The target was a regulatory protein from Pseudomonadota.

Target sequence: MRKLRRDFLVATADIDWIQASGNYVNLHVRGHDYPLRSTMAAIEARLDPAGFVRIHRSYLVNLGQVQAIEPIDSGDARVHLRDATVLPCSRSHLAGFRAHAGQGAVTPKTDPLMA

Starting nanobody (VHH), numbered sequentially along the chain: QVQLVESGGGLVQAGDSLRLSCAASGRTSSSFFMGWFRQALGKEREFVAVITWSIGNTYYTDSVKGRFTISRDNAKNTVYLQMNSLKPEDTAVYYCARDGGDPVGNRRGEKDYKYWGQGTQVTVSS

Co-folded model of the target and the binder:
Amino acid sequence: MRKLRRDFLVATADIDWIQASGNYVNLHVRGHDYPLRSTMAAIEARLDPAGFVRIHRSYLVNLGQVQAIEPIDSGDARVHLRDATVLPCSRSHLAGFRAHAGQGAVTPKTDPLMA
Amino acid sequence: QVQLVESGGGLVQAGDSLRLSCAASGRTSSSFFMGWFRQALGKEREFVAVITWSIGNTYYTDSVKGRFTISRDNAKNTVYLQMNSLKPEDTAVYYCARDGGDPVGNRRGEKDYKYWGQGTQVTVSS
Repeated sequence: MRKLRRDFLVATADIDWIQASGNYVNLHVRGHDYPLRSTMAAIEARLDPAGFVRIHRSYLVNLGQVQAIEPIDSGDARVHLRDATVLPCSRSHLAGFRAHAGQGAVTPKTDPLMA
Repeated sequence: QVQLVESGGGLVQAGDSLRLSCAASGRTSSSFFMGWFRQALGKEREFVAVITWSIGNTYYTDSVKGRFTISRDNAKNTVYLQMNSLKPEDTAVYYCARDGGDPVGNRRGEKDYKYWGQGTQVTVSS
């Protein structure tokens, strides 16, 4: 379990998606928002890159929560999550996102039971 | 302008099925979502189901999963709610709803829907 904020515990595997909001990032966990003073770059560096993908300058998504990708005419896309949330995916992030999503590769963090 | 007209409500017995229809009039874009909400007497209106028009993906509130199916017919500009294995707890006024043109957001919240039908009563007796 990775702790992202000193005054409460949030398991990173439980985070559904993350949004930049001014001087904060909002961690969306099972329908609840947990604001954290941070940047998207700083939060991204603390997350497992096999499980989370930057889809927009303001959004990170848990790949396990993605239901569908909706391409749009601009070359951007919309990412549909299992909880009915829809997030923007910019054209510049789309190729990397498709590669992760299309492989279905969860190279899991290997958390041995005895660690 | 978009107008939504629901039909198909009525009185049924527990275990029965019922199909609601919602006909949309006016011009539609290829990037919108339509859904169903319901309001039981003395309760707040709650989300039931949603479908994304362009790609057809769906989402259901937990209490109706496996019993209700939302679908669409592009030619008729119509959304349906097939309600199977109805329970007395499903008794409510059912409202059809549609977004205002920006589909980014949480599709379960009333605030993401701009256009609403008049509602149709569904009553399930035990």

All structures and outcomes here came from a structural model and are plausible predictions that no experiment has checked.

Round 1 combined p.Ile55Trp in CDR2 with p.Arg107Tyr in CDR3, and the result was a large predicted loss against the starting design. Binder Ile55 had rested against target Glu70 and His80, while binder Arg107 had formed a backbone hydrogen bond with target Ala84 and lain against Ala84 and Val86. The variant could not be placed reliably, so its contacts were unknown. Either aromatic ring may have been hard to accommodate. The starting design remained the running best.

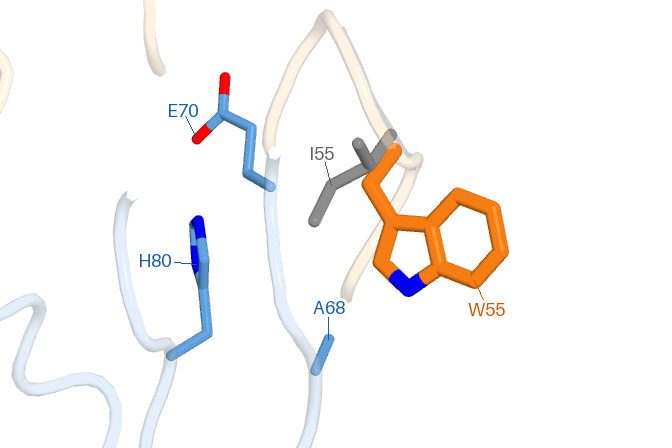
Binder p.Ile55Trp near target Ala68, Glu70 and His80, with the variant laid onto the earlier pose, the old side chain gray, the new one orange and target residues blue. Dashes in these pictures mark polar contacts in a single prediction; the text goes by what most predictions agree on, which may be fewer bonds.

Round 2 introduced p.Thr58Pro in CDR2 and left predicted affinity about the same. Binder Thr58 had only grazed target Gln67, and proline made no lasting contact. Position 58 apparently had little interaction to lose, and the substitution was not kept.

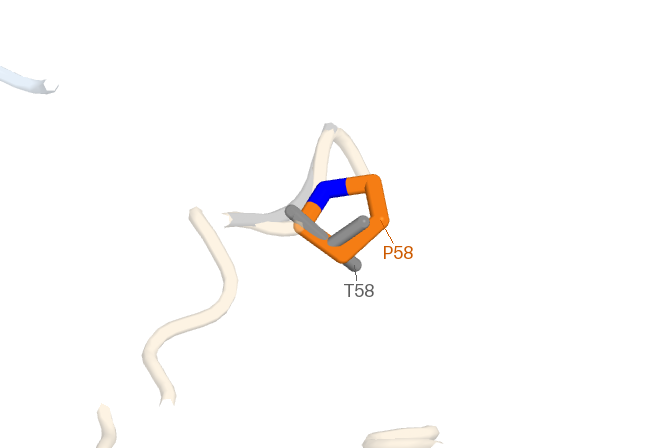
Binder p.Thr58Pro, with the old binder laid onto the new pose and no target residue near enough to draw.

In round 3, p.Ser30Gly in CDR1 and p.Asp102Glu in CDR3 together gave a predicted gain. Binder position 30 had no stable contact before or after. Binder Asp102 had none either, but the longer glutamate just reached the oppositely charged target Arg78.

The nanobody also moved: its Phe33 met target Val86, and its Asn57 gained a hydrogen bond to the backbone of target Leu81 and contact with Ala84. Binder Tyr59 and Arg107 lost their packing against target Ala84, and Arg107 also left Val86. Charge attraction or a more flexible CDR1 could have helped, but neither was tested alone. Both substitutions entered the running best.

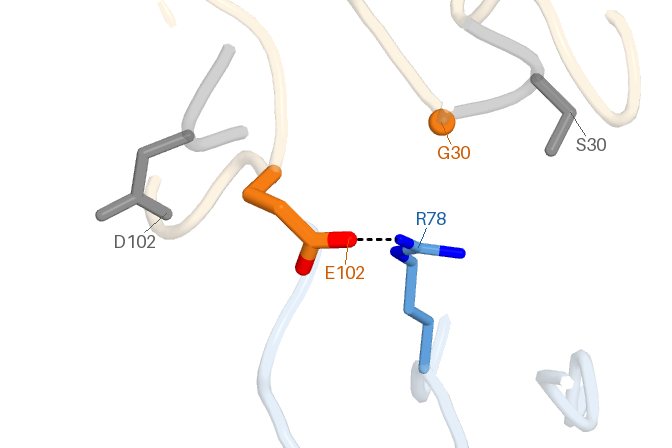
Binder p.Ser30Gly and p.Asp102Glu with target Arg78, the old binder laid onto the new pose.

Predicted affinity was lower with p.Thr52Asn, the CDR2 substitution of round 4. Binder Thr52 had lightly touched target His80, Ala84 and Val86. Asparagine hydrogen-bonded to His80, and binder Phe33 gained contact with Ala84. However, binder Ser31 lost its packing against target Arg78, and binder Ser54 lost its hydrogen bond to target Glu70. In this pose the new bond seemed to cost more than it returned, and threonine stayed.

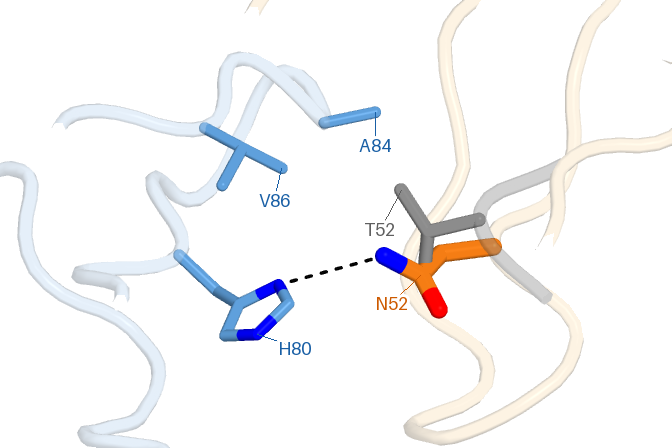
Binder p.Thr52Asn beside target His80, Ala84 and Val86.

Round 5 made p.Asn57Ile in CDR2, and this design was expected to be a stronger binder. Binder Asn57 had bonded to the backbone of target Leu81 and touched Ala84. In a shifted pose, isoleucine instead lay against target Gln67, Ala68 and Thr110, and binder Tyr59 took over the bond to Leu81. Binder Phe33 reached target His80, while binder Ile55 moved from His80 to Glu70.

The contact of binder Asn106 with target Thr85 disappeared, as did the salt bridge from binder Arg108 to target Asp83. New nonpolar packing, with the Leu81 backbone still given a partner, probably outweighed those losses. Ile57 was carried forward.

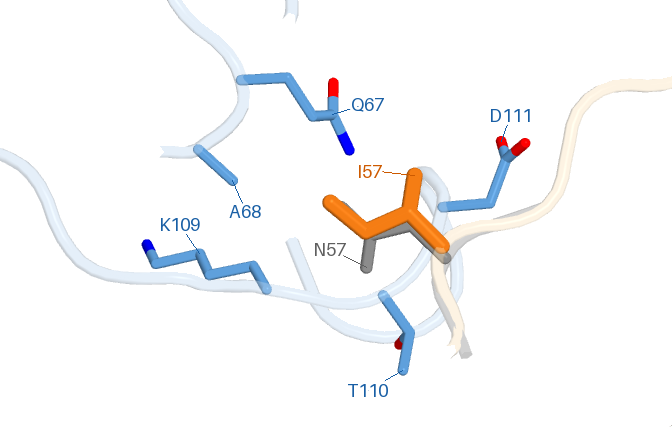
Binder p.Asn57Ile among target Gln67, Ala68, Lys109, Thr110 and Asp111, the old binder laid onto the new pose.

Round 6 paired p.Thr58Gln in CDR2 with p.Arg107Glu in CDR3, and predicted affinity was far lower. Binder Thr58 had no persistent contact. Binder Arg107 had bonded backbone to backbone with target Ala84 and touched Val86, though it sat near the like charge of target Arg78. Glutamate might seem a remedy for that repulsion, yet no dependable pose emerged. The damage could not be assigned to either substitution, and both were dropped.

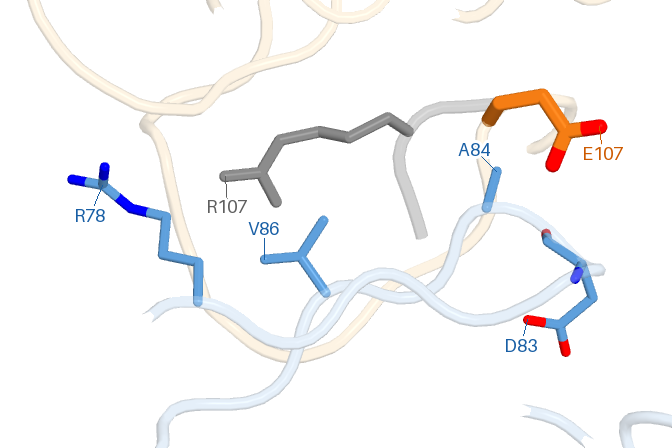
Binder p.Arg107Glu with target Arg78, Asp83, Ala84 and Val86.

With p.Ile57Thr, round 7 produced a predicted loss. The smaller, more polar side chain left target Gln67, Ala68 and Thr110 for Arg82 and Ala84. Much of the round 5 rearrangement reversed: binder Phe33 lost target His80, binder Ile55 returned from Glu70 to His80, and binder Tyr59 lost its bond to target Leu81. The salt bridge from binder Arg108 to target Asp83 came back but did not compensate. Isoleucine, which appeared to support the more favorable pose, was retained.

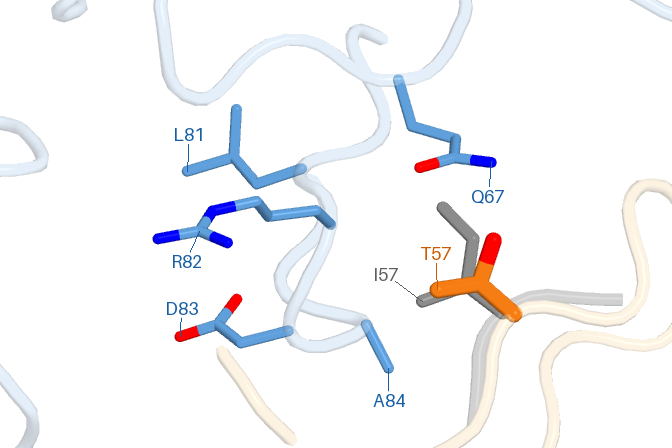
Binder p.Ile57Thr with target Gln67, Leu81, Arg82, Asp83 and Ala84, the old binder laid onto the new pose.

Round 8 tried p.Pro103Val in CDR3, giving what was expected to be a weaker binder. Binder Pro103 had skimmed target Val86, Leu87 and Pro88, whereas valine settled against Pro88. The contacts did not explain the loss, although the proline ring may have helped hold the loop in shape. The running best was unchanged.

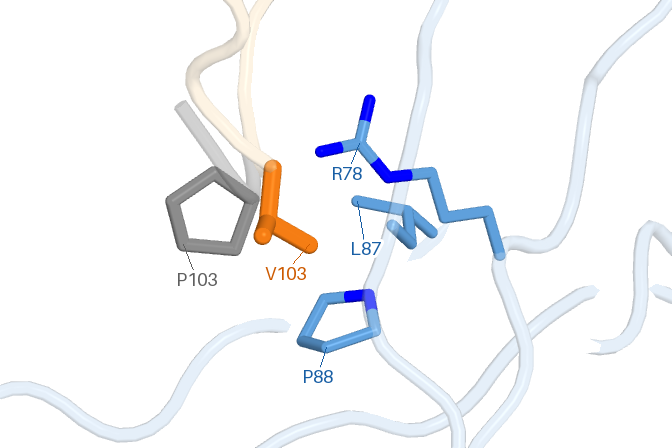
Binder p.Pro103Val near target Arg78, Leu87 and Pro88.

Round 9 repeated p.Thr52Asn, now alongside Ile57, and predicted affinity was higher. Binder Thr52 had made only faint contact with target His80. Asparagine hydrogen-bonded to target Glu70, and the only loss elsewhere was the contact of binder Phe33 with target Val86. In round 4 the same amide had found His80, so the pose that came with Ile57 had probably brought the carboxylate, a good hydrogen-bond acceptor, within its reach. Asn52 joined the running best.

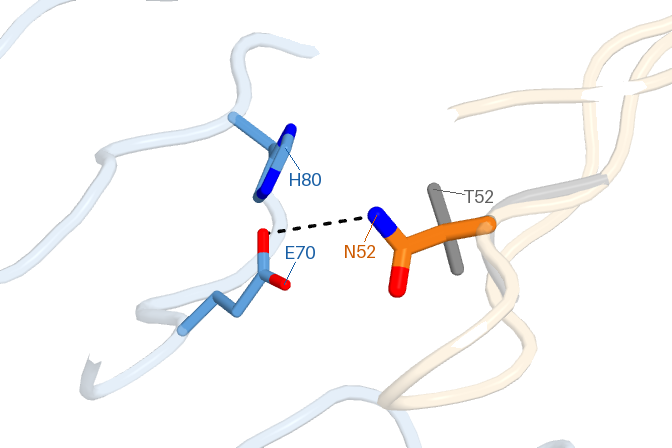
Binder p.Thr52Asn with target Glu70 and His80.

In round 10, p.Ile55Lys in CDR2 caused a large predicted loss. Binder Ile55 had leaned on target Glu70. Lysine touched both Glu70 and His80 but formed no salt bridge. The pose shifted, and binder Asn52 switched from Glu70 to His80, binder Phe33 moved from His80 to Val86, and binder Tyr59 lost its bond to target Leu81. Placing a positive charge beside the acid seemingly disturbed the surrounding network, and it was rejected.

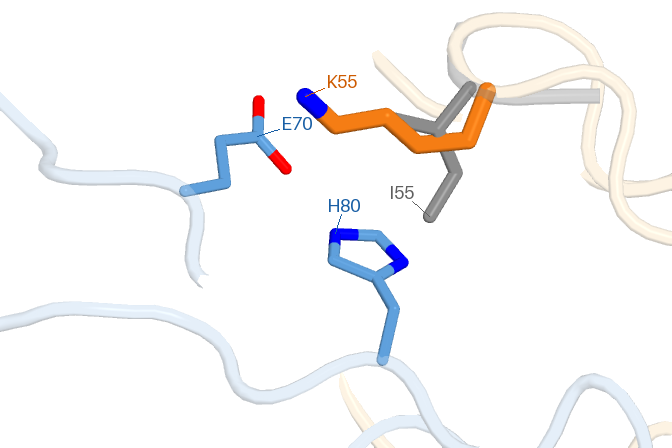
Binder p.Ile55Lys with target Glu70 and His80, the old binder laid onto the new pose.

Round 11 joined p.Ile57Asn in CDR2 to p.Arg108Lys in CDR3 and lowered predicted affinity. Binder Ile57 had by then been resting on target Ala68 and His80. Asparagine hydrogen-bonded to target Gln67 and His80, and binder Tyr59 also bonded to Gln67, but binder Asn52 lost target Glu70. Binder Lys108 touched target Ala84 just as arginine had. The result fitted a preference for nonpolar packing at position 57, though lysine may have contributed. Neither was kept.

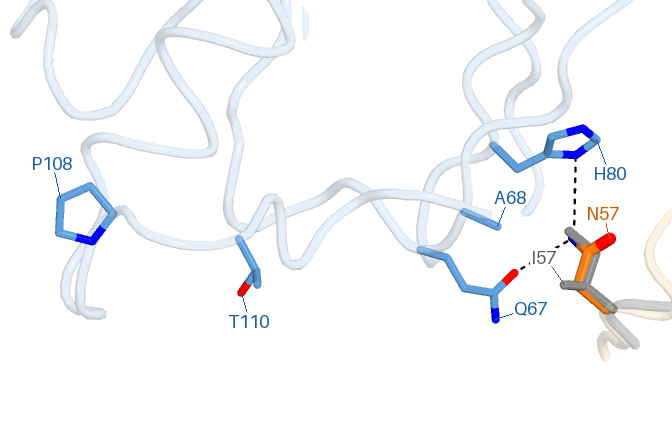
Binder p.Ile57Asn among target Gln67, Ala68, His80, Pro108 and Thr110.

The CDR3 substitutions of round 12, p.Gly101Glu and p.Val104Phe, amounted to a predicted loss. The backbone of binder Gly101 had hydrogen-bonded to target Arg78, whereas glutamate held no steady contact. Binder Val104 had sat against target Tyr59 and Pro88, and phenylalanine spread over target Arg78, Val86, Leu87 and Pro88. Binder Asn52 again lost target Glu70. Broader packing apparently could not replace the missing hydrogen bonds, and the pair was discarded.

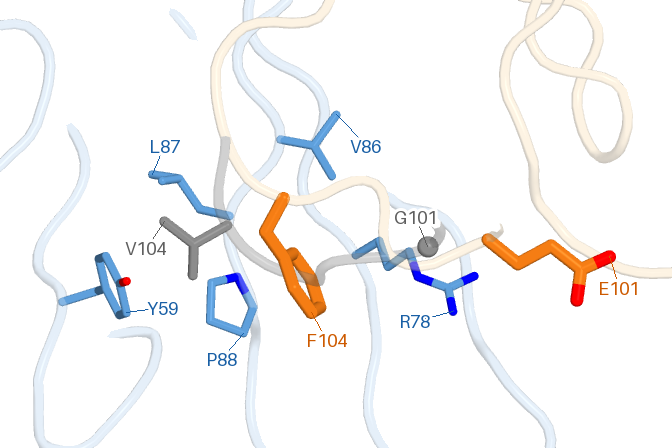
Binder p.Val104Phe and p.Gly101Glu with target Tyr59, Arg78, Val86, Leu87 and Pro88.

Round 13 brought p.Asn106Gly and p.Arg107Val into CDR3, and the variant was expected to be a much weaker binder. Binder Asn106 had hydrogen-bonded to target Thr85 and the Asp83 backbone while resting on Ala84, but glycine merely brushed Ala84. Binder Val107 touched Ala84 without arginine's backbone bond to it or its contact with target Val86. Losing these bonds along the target strand was the likely cause, with each substitution's share unknown. The running best stood.

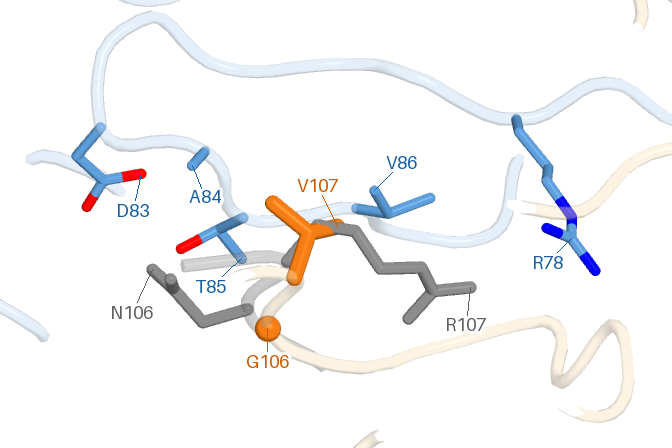
Binder p.Arg107Val and p.Asn106Gly with target Arg78, Asp83, Ala84, Thr85 and Val86.

After p.Gly105Asn in CDR3, in round 14, predicted affinity was far lower. Asparagine preserved glycine's backbone pairing with target Val86 and added a backbone hydrogen bond to Thr85. However, binder Asn106 lost its own bond to Thr85, and binder Asn52 lost target Glu70. A side chain may have strained the loop where it ran close to the target strand, so glycine's small size seemed to matter. Gly105 stayed.

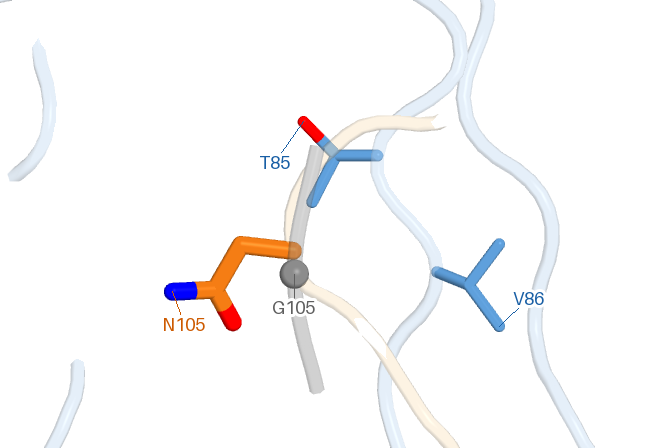
Binder p.Gly105Asn beside target Thr85 and Val86.

Round 15 tested p.Val104Pro in CDR3, with essentially no predicted change. Proline kept valine's contact with target Tyr59 but not with Pro88. Neighboring binder Pro103 settled against target Arg78, Val86 and Leu87, while binder Gly101 lost its backbone bond to Arg78. These changes seemed to cancel, and valine was retained.

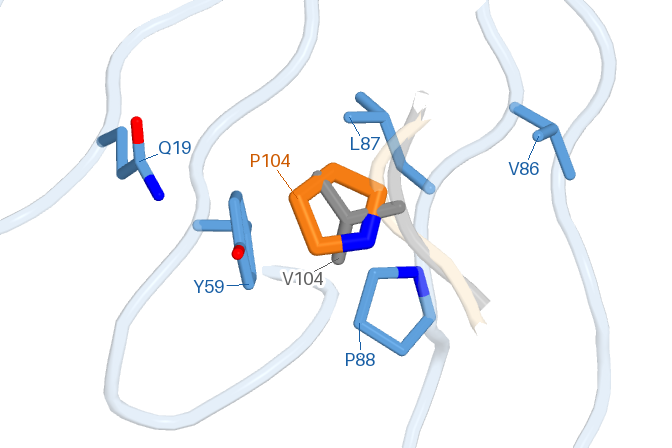
Binder p.Val104Pro with target Gln19, Tyr59, Val86, Leu87 and Pro88.

In round 16, p.Arg108Tyr in CDR3 led to a large predicted loss. Binder Arg108 had rested on target Ala84, and tyrosine touched both Asp83 and Ala84. So small a difference in contacts did not account for the outcome, though removing a positive charge near the acidic Asp83 may have mattered. The substitution was not adopted.

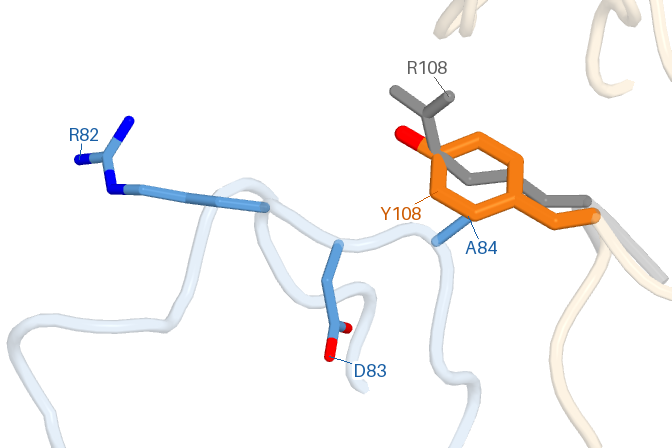
Binder p.Arg108Tyr near target Arg82, Asp83 and Ala84.

The best design overall came from round 9 and carried p.Ser30Gly, p.Thr52Asn, p.Asn57Ile and p.Asp102Glu. Its predicted affinity was far higher than that of the starting design, and its interface was modelled with confidence.

Final sequence: QVQLVESGGGLVQAGDSLRLSCAASGRTSGSFFMGWFRQALGKEREFVAVINWSIGITYYTDSVKGRFTISRDNAKNTVYLQMNSLKPEDTAVYYCARDGGEPVGNRRGEKDYKYWGQGTQVTVSS

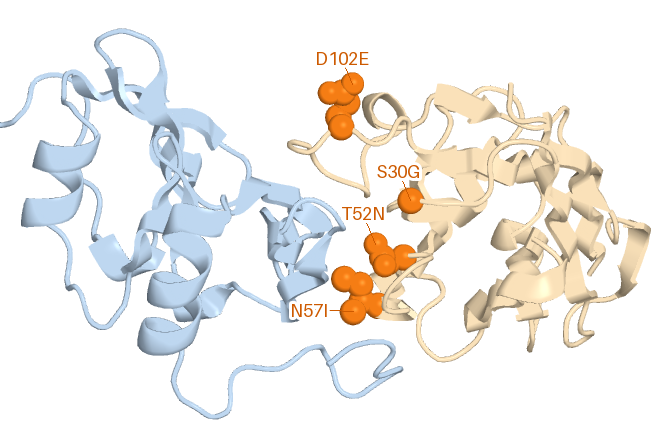
The whole final complex, with the target pale blue, the binder pale orange and the side chains that differ from the start as orange spheres.

Against this target, the predictions favored a CDR3 that paired its backbone with the target strand, through binder Gly105 to Val86 and binder Arg107 to Ala84. They preferred glycine at 105, a hydrogen-bonding asparagine at 106, arginine at 107 and 108, and proline at 103, with a compact valine or proline at 104. Binder Ser31 and the Gly101 backbone supplied hydrogen bonds to target Arg78, and binder Phe33 covered target His80. In CDR2 they favored nonpolar isoleucines, at 55 against target Glu70 and at 57 against target Ala68 and His80, with binder Tyr59 bonded to the target Leu81 backbone. Asparagine at 52, bonded to Glu70, helped only once Ile57 was present.

The predictions disfavored lysine at 55, a small polar residue at 57, valine at 103, asparagine at 105 and tyrosine at 108. Every design that replaced binder Arg107 suffered a large predicted loss, although each also carried a second substitution. Added contacts or seemingly complementary charges did not pay when they came at the expense of the strand pairing or the bond from binder Asn52 to target Glu70.